# Editing a minibinder against an Lrp/AsnC family transcriptional regulator

Target, an Lrp/AsnC family transcriptional regulator: MDEILKILEEDARISYKELAEITGLTEEEVEEKVKEYVNKGVIKRFKTVIDLEKVGEEKVYAMVDLQLNPVRGEGYDLTAKRISNFPQVKEVYLVSGAHDLSVLVEGDTIKDVAFFVSDKLATLDRVYHTTTHFILKKYKEYGEILFETEKNHRLAISL

Starting binder, the first template: SRFIELLREALRQLPGFTPEDVEAFVEFFERDPTGVTFEEDENGEISSDGEAFLEFLRRQAQR

Computed backbone of the complex, before any changes:
């Protein structure tokens, strides 16, 4: 993987000046490469990871396992793409094991999530079974720890 | 079951949950297992999964 992409994956706010120093490129070359990656869709977007519990604006999440009826000559792509079009669906995976697709559902309330599953996912033609795993607490997401560590506790006491 | 009774009680405390919503959610919960064990032990104790889910609902009621 290109060094620019590796660095941006770890620090999206790094300056082009710093990227140029690390890579041995000019700032203009770095800027050109980053623009081309965005234009070609190699870089999809820049995103901020936020601890929504600390903001007090938590949503409800569930990981929903789907089992699909087999259809000769048809893979899972059509169903996965159809599911991907629901705005409540944040992630869709084809997975190994006892179920076929794994889907992350987001809603404002537990009612919204449960009824989306029953009304929109469980009713798809190829879906014959759903298993809904409500996410009760997030401990780590995108590599970011979402709980207080021993280090933070000690700092609070010493001040 | 005892868990289902406790589930109904917790759901009634949620803002915007009508009596119809409570029964619809219980039906969903019974038909489409949410990964929470409904079973009670020999002493009538709710599973740790069941207790965690009820605590989650109590936190939702405070929002």
């Amino acid at each position: 993987m290109d060094e620019i992409l590796k660095i941006l994956e770890e620090d999206a706010r790094i300056s082009y000046k710093e990227l140029a120093e690390i890579t041995g490129l000019t700032e203009e070359e770095v800027e050109e490469k980053v623009k081309e990656y965005v234009n070609k869709g190699v870089i999809k977007r820049f995103k901020t990871v936020i601890d929504l519990e600390k903001v007090g604006e938590e949503k409800v999440y569930a990981m929903v396992d789907l089992q699909l009826n087999p259809v000769r000559g048809e893979g899972y792509d059509l169903t996965a793409k159809r599911i991907s079009n629901f705005p409540q669906v944040k992630e869709v995976y084809l997975v190994s094991g006892a179920h076929d697709l794994s889907v992350l559902v987001e809603g404002d309330t537990i009612k919204d999530v449960a009824f989306f599953v029953s009304d929109k996912l469980a009713t798809l033609d190829r879906v014959y079974h759903t298993t809904t795993h409500f996410i009760l607490k997030k401990y780590k997401e995108y590599g970011e720890i979402l709980f207080e560590t021993e280090k933070n506790h000690r700092l609070a006491i010493s001040l | 079951s005892r868990f289902i009774e406790l589930l109904r009680e917790a759901l009634r405390q949620l803002p915007g949950f009508t009596p119809e919503d409570v029964e619809a959610f219980v039906e969903f919960f019974e038909r489409d297992p949410t990964g929470v064990t409904f079973e009670e032990d020999e002493n009538g104790e709710i599973s740790s999964d069941g207790e965690a889910f009820l605590e989650f609902l109590r936190r939702q009621a405070q929002r």

All structures and binding outcomes here are computed predictions, not measurements.

## F25Y and T34E

Binder Phe25, in helix 2, rests against target Ile110, Ala114 and Phe134, while loop residue Thr34 grazes target Thr132 and His133. The pair of edits is a predicted setback for binding. The mutant cannot be placed reliably on the target. A hydroxyl or a carboxylate may be unwelcome near this nonpolar surface.

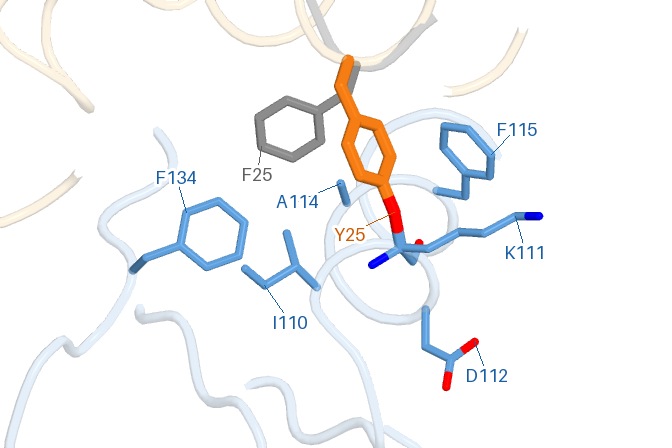
F25Y near target Ile110, Ala114 and Phe134, with the old side chain gray, the new one orange and target residues blue. These views use one predicted model apiece and draw its polar contacts as dashes; the description keeps to bonds found in a majority of the models.

## F28K and R63Y

Binder Phe28, in helix 2, covers target Ala114, Val117, Thr132 and Phe134. Terminal Arg63 hydrogen-bonds to the target backbone at Glu58 and Asp108. With both edits, predicted affinity falls far below the template's. No dependable binding geometry emerges. Burying a lysine charge in a largely hydrophobic site is a plausible cost.

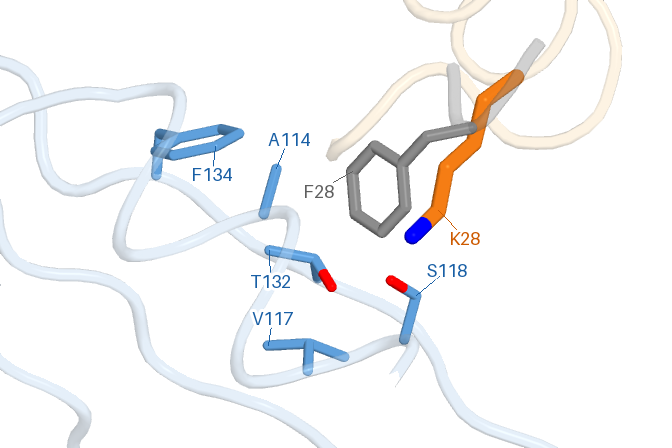
F28K with target Ala114, Val117, Thr132 and Phe134.

## F28T and R63Y

Threonine now replaces the Phe28 ring beside target Val117 and Phe134, and Arg63, the backbone hydrogen-bond donor, again becomes tyrosine. Next to the template, this mutant is predicted to bind worse. Its placement is also uncertain. The drop is smaller than with lysine, suggesting that an underfilled site costs less than a buried charge.

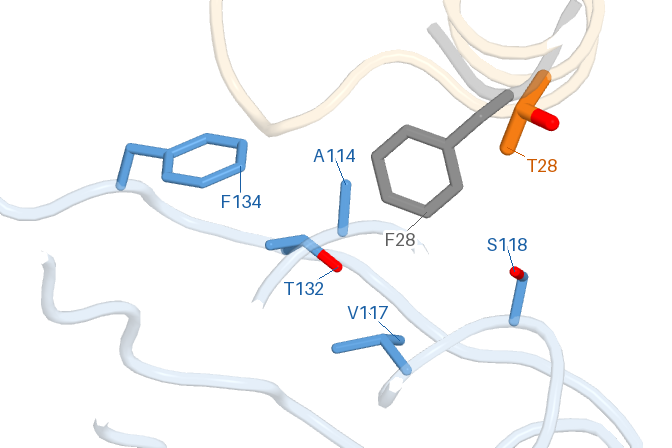
F28T with target Ala114, Val117, Thr132 and Phe134.

## F17Y and F56H

Binder Phe17, in a loop, lies against target Ile110 and Lys111. Phe56, in helix 3, meets target Val60 and Leu136. Together the edits are a large predicted loss for binding. There is no trustworthy complex to inspect. Both rings become more polar, which may weaken hydrophobic packing at either site.

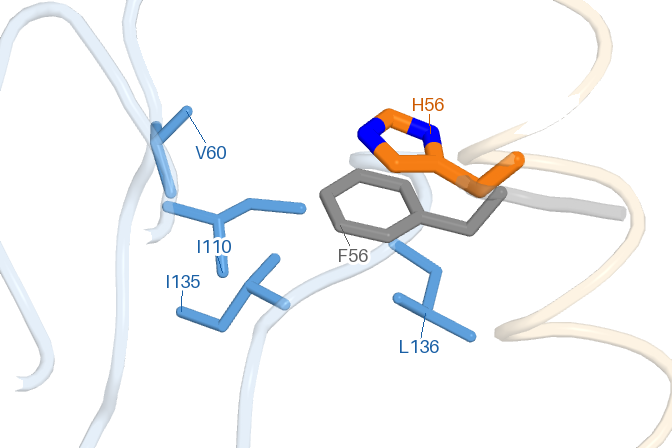
F56H with target Val60, Ile110 and Leu136.

## R31L and F56L

Binder Arg31, in helix 2, only brushes target Ser118, while Phe56 contacts target Val60 and Leu136. This mutant is expected to be a step back in binding. Leu31 finds no lasting partner, and Leu56 just reaches target Ile110 and Leu136. New contacts from binder Phe28 to target Ser118 and binder Ala52 to target Leu136 apparently cannot make up for this. Leucine may be too short at 56.

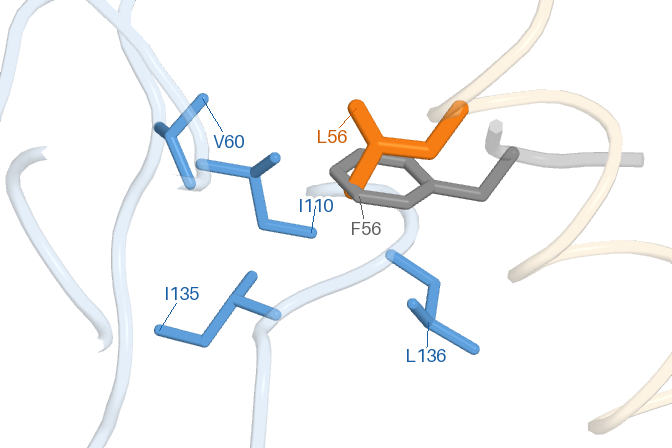
F56L with target Val60, Ile110 and Leu136.

## D21Q and A24I

In binder helix 2, Asp21 forms a salt bridge with target Lys111, and Ala24 sits against target Phe115. These edits sharply decrease predicted affinity relative to the template. The mutant's position on the target is unresolved. Glutamine cannot preserve the charge pair, and branched isoleucine may fit poorly beside the target's ring.

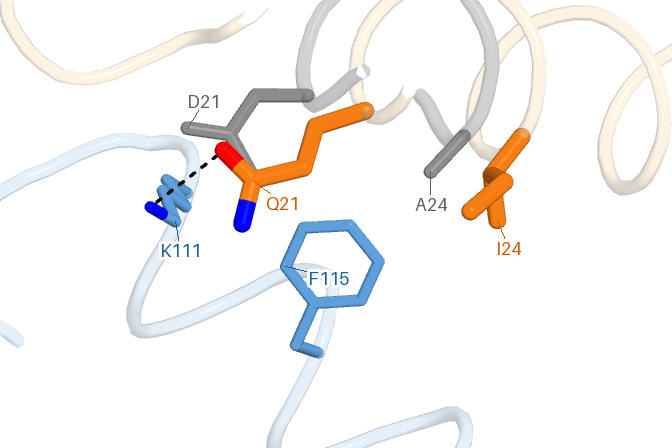
D21Q and A24I with target Lys111 and Phe115.

## F28Q and F56H

Binder Phe28 spans target Ala114, Val117, Thr132 and Phe134, and Phe56 lies on target Val60 and Leu136. The mutant is expected to bind less well than the template. It settles into no convincing arrangement. Polar groups replace two hydrophobic rings, so either edit could be responsible.

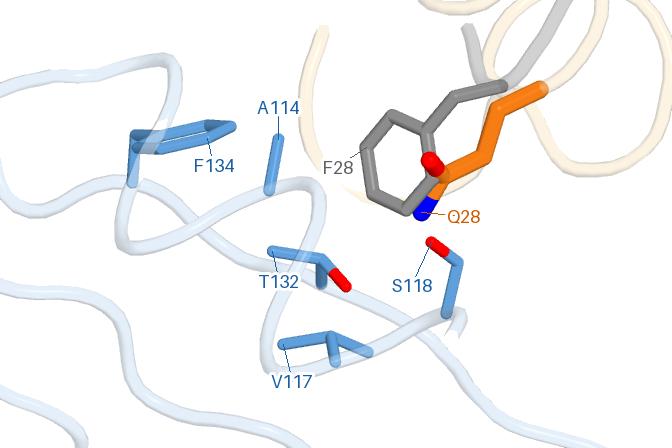
F28Q with target Ala114, Val117, Thr132 and Phe134.

## R31H and G35A

Both binder positions are peripheral: Arg31 skims target Ser118, and loop residue Gly35 skims target Thr132 and His133. The pair is a predicted loss for binding. Neither new residue keeps hold of the target, and binder Phe28 loses target Phe134. Alanine may restrict a loop that needs glycine's flexibility, indirectly shifting that ring.

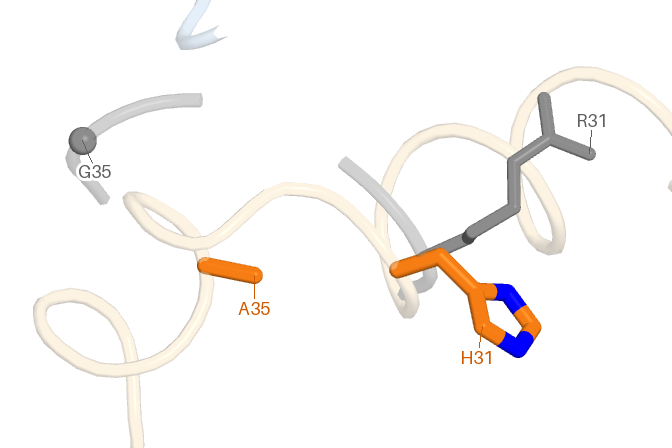
G35A and R31H, with the old binder laid onto the new pose and no target residue close enough to draw.

## A52L and Q60D

In binder helix 3, Ala52 makes faint contact with target Leu136, as Gln60 does with target Val60. The edits are a setback for modelled binding. Leu52 gains no firmer contact, and Asp60 hovers at the edge of target Val60 and Ile110. A carboxylate probably suits these aliphatic neighbors poorly.

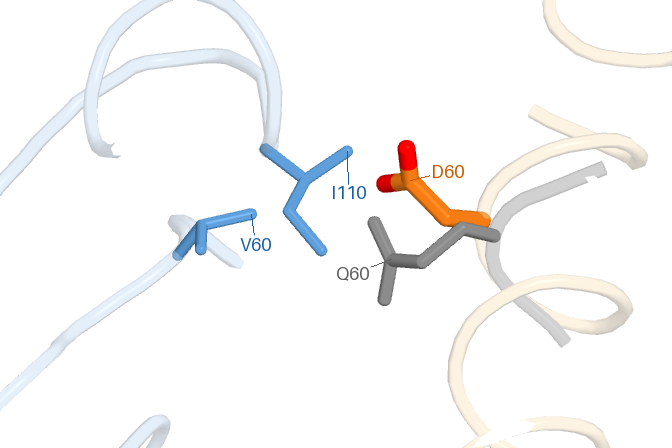
Q60D with target Val60 and Ile110.

## A24R and Q60L

Binder Ala24 touches target Phe115, and Gln60 is only marginally in contact with target Val60. With these edits, predicted affinity rises above the template's. Arg24 keeps the Phe115 contact and adds a salt bridge to target Asp119, while Leu60 nestles against target Val60 and Ile110. Each matches its neighbors' chemistry, so both may contribute. This mutant becomes the template.

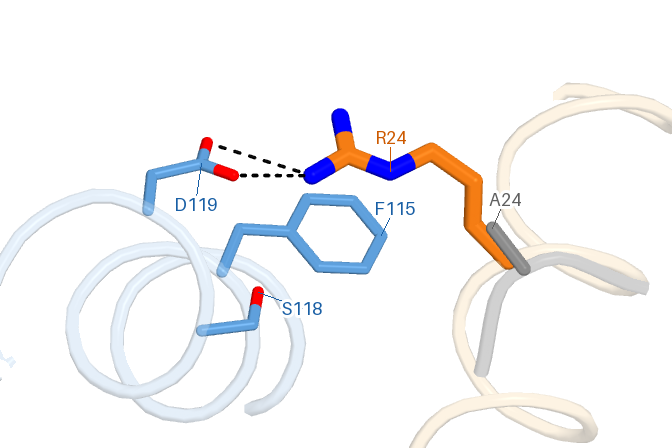
A24R with target Phe115, Ser118 and Asp119.

## P33G and T34M

In the binder loop after helix 2, Pro33 leans on target Thr131, and Thr34 lightly touches target Thr132 and His133. The mutant is predicted to bind better than the template. Gly33 makes a backbone-to-backbone hydrogen bond with target Thr130, and Met34 lies against target Thr132 and Phe134. A freer backbone and a longer nonpolar side chain may fit this target strand better. Helix 3 gives up some packing, Phe53 with target Leu136 and Phe56 and Leu57 with target Ile110. Both edits carry forward.

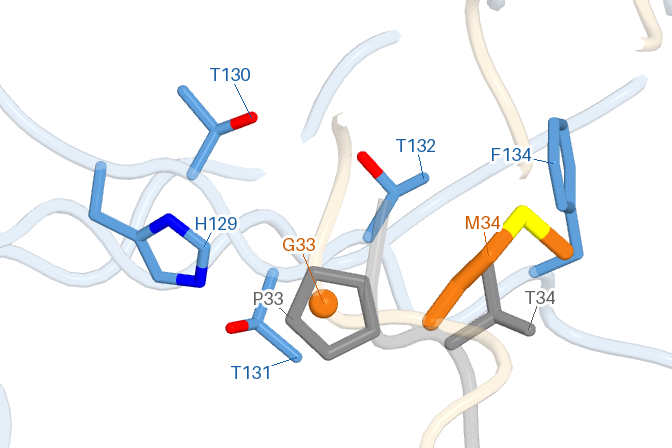
T34M and P33G with target Thr130, Thr131, Thr132 and Phe134.

## F29V and F56Y

Binder Phe29, in helix 2, has no persistent target partner, and Phe56 now rests on target Leu136. The pair is a predicted gain for binding. Val29 also stays off the target, while Tyr56 reaches both target Ile110 and Leu136, and binder Arg59 gains a salt bridge to target Glu58. Tyrosine may offer the right ring size with a little more reach, though Val29 could help indirectly. The template takes both edits.

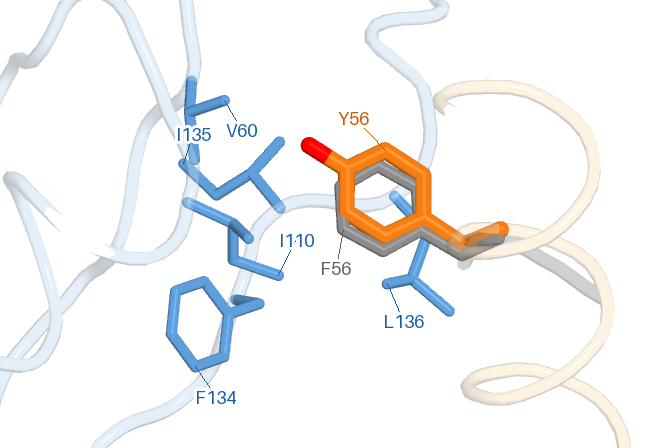
F56Y with target Val60, Ile110 and Leu136.

## G16D and R24L

Binder loop residue Gly16 hydrogen-bonds through its backbone to target Lys111. Arg24 contacts target Phe115 and pairs with target Asp119. This mutant is predicted to bind more weakly than the template. Asp16 retains the backbone bond, packs against target Thr109 and Lys111, and hydrogen-bonds to Thr109. Leu24 keeps only Phe115, so the missing salt bridge may outweigh those additions.

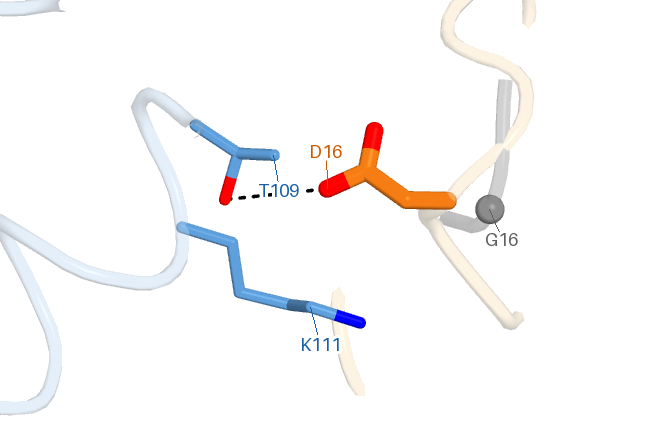
G16D with target Thr109 and Lys111.

## F17I and Y56K

Binder Phe17 contacts target Ile110 and Lys111, and Tyr56 bridges target Ile110 and Leu136. The edits lower predicted affinity relative to the template. Ile17 falls out of contact, while binder Phe25 picks up target Lys111. Lys56 pairs with target Glu58 and still touches Leu136, bonding to its backbone as binder Arg59 loses that bond. The new polar links probably cannot replace two rings on target Ile110.

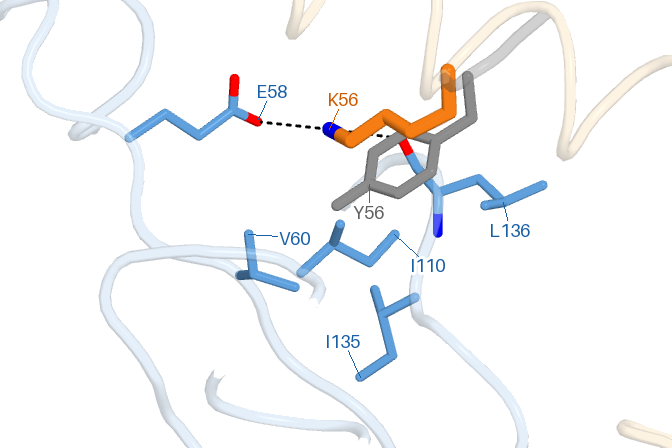
Y56K with target Glu58, Ile110 and Leu136.

## A52M and R59Y

Binder Ala52 grazes target Leu136. Arg59, also in helix 3, forms a salt bridge with target Glu58 and bonds to the Leu136 backbone. The mutant is predicted to bind about as well as the template. Met52 now presses against Leu136, and Tyr59 touches and hydrogen-bonds to Glu58. Added packing may offset the lost arginine interactions. The template is unchanged.

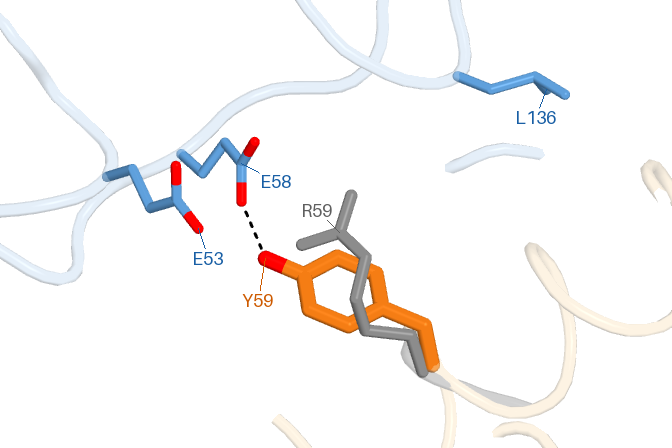
R59Y with target Glu53, Glu58 and Leu136.

## D32N and Y56W

Binder Asp32, at the end of helix 2, hydrogen-bonds to target Thr130 and Thr132 and lies along Thr131. Tyr56 contacts target Ile110 and Leu136. The pair is a predicted loss for binding. Asn32 keeps only a faint touch on Thr130, although binder Gly33 gains a backbone bond to Thr132. Trp56 adds target Val60 and Phe134, but binder Leu60 loses Ile110. Losing the carboxylate's hydrogen bonds, crowding by tryptophan, or both could explain this.

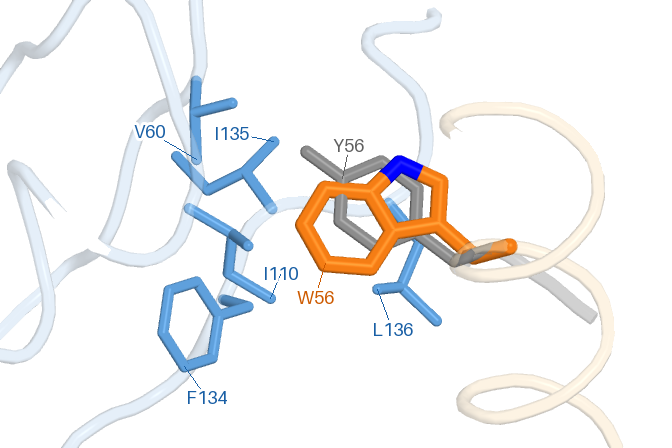
Y56W with target Val60, Ile110, Phe134 and Leu136.

## F28D and L57M

Binder Phe28 fills the space among target Ala114, Val117, Thr132 and Phe134, while Leu57, in helix 3, just reaches target Ile110. These edits are expected to be a major setback for binding. Asp28 only skims target Ala114, Phe115 and Ser118. Binder Asp32 loses its bond to target Thr130, and Tyr56 loses target Ile110. Met57 packs against Ile110 and binder Arg24 bonds to target Ser118, but neither seems to compensate for the vacated hydrophobic site.

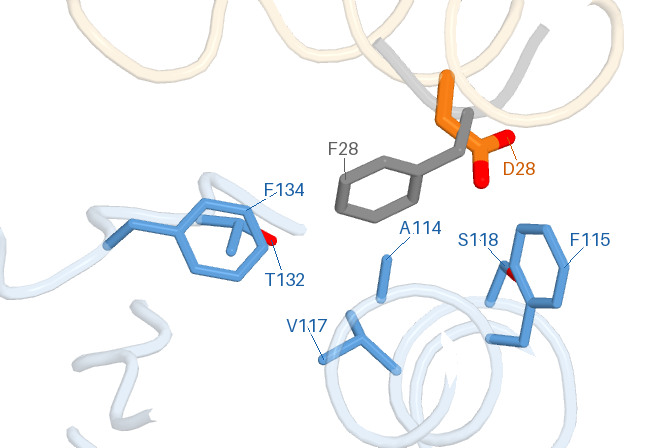
F28D with target Ala114, Phe115, Val117, Ser118 and Phe134.

## F28I and L60A

Binder Phe28 reaches target Val117, Thr132 and Phe134 beside Ala114, and Leu60 lies on target Ile110. Predicted affinity drops steeply from the template's. Ile28 moves to target Phe115 and Ser118, and Ala60 scarcely reaches Ile110. Binder Phe17 and Phe53 also lose Ile110, and Arg59 loses its salt bridge, though Tyr56 gains target Phe134. Hydrophobicity alone seems insufficient when both side chains shrink.

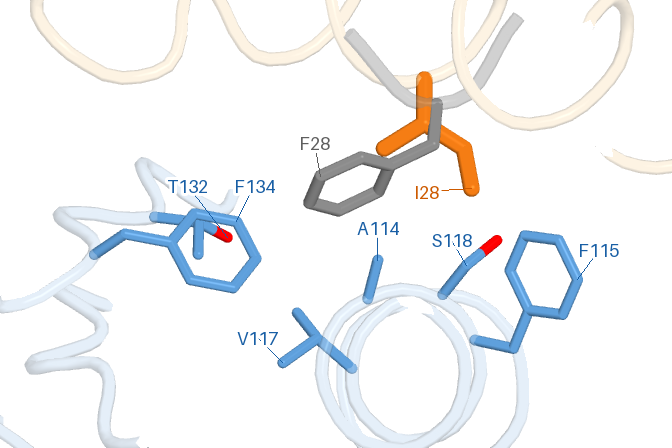
F28I with target Phe115, Val117, Ser118 and Phe134.

## D21N and F25Q

Binder Asp21 pairs with target Lys111 and touches Phe115, while Phe25 contacts target Ile110, Ala114 and Phe134. The mutant is predicted to bind far worse than the template. Asn21 retains only Phe115, and Gln25 turns to target Ala114, Phe115 and Ser118. Binder Gly16 loses its backbone bond, Leu14 meets target Ile110, and Phe28 trades target Ala114 and Thr132 for Ser118 and Ala122. Without the charge pair and the ring, helix 2 appears to slide.

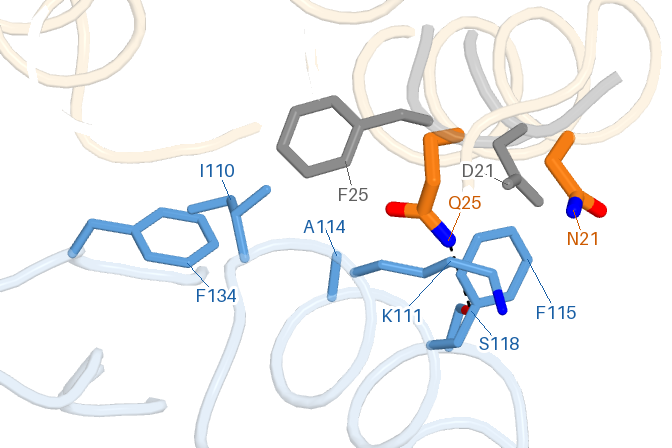
F25Q and D21N with target Ile110, Lys111, Ala114, Phe115, Ser118 and Phe134.

## The final template

The best design carries A24R, F29V, P33G, T34M, F56Y and Q60L. It is predicted to bind far better than the starting binder, with a confidently modelled interface.

Final binder: SRFIELLREALRQLPGFTPEDVERFVEFVERDGMGVTFEEDENGEISSDGEAFLEYLRRLAQR

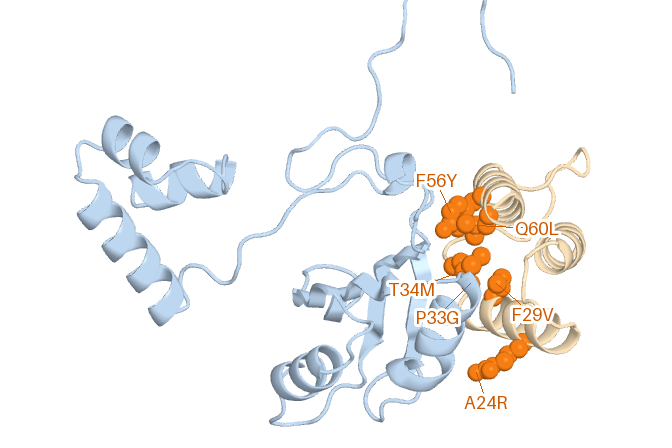
The final complex, with the target pale blue, the binder pale orange and side chains that differ from the start as orange spheres.

## What this target wants

Every edit came in a pair, so individual preferences are inferences. The predictions favor aromatic cover over the target's hydrophobic surface at Ile110, Ala114, Val117, Phe134 and Leu136. Binder Phe17, Phe25, Phe28 and Phe53 supply it, helped by Tyr56 and Leu60. Position 28 looks especially demanding, as every mutant replacing its ring is predicted to bind worse.

Around this core, the predictions favor complementary charges: binder Asp21 for target Lys111, and Arg24 for target Asp119. Binder Arg59 and Arg63 both pair with target Glu58, though 59 appears more tolerant. Along the target strand from Thr130 to Phe134, they favor binder Asp32 for hydrogen bonding, followed by flexible Gly33 and nonpolar Met34.

The changes to avoid, on these predictions, are smaller or charged substitutes for the core rings, neutral amides at 21 or 32, branched hydrophobic residues at 24, and a small or acidic residue at 60. Extra contacts elsewhere do not reliably repay the loss of a core ring or a well-placed charge.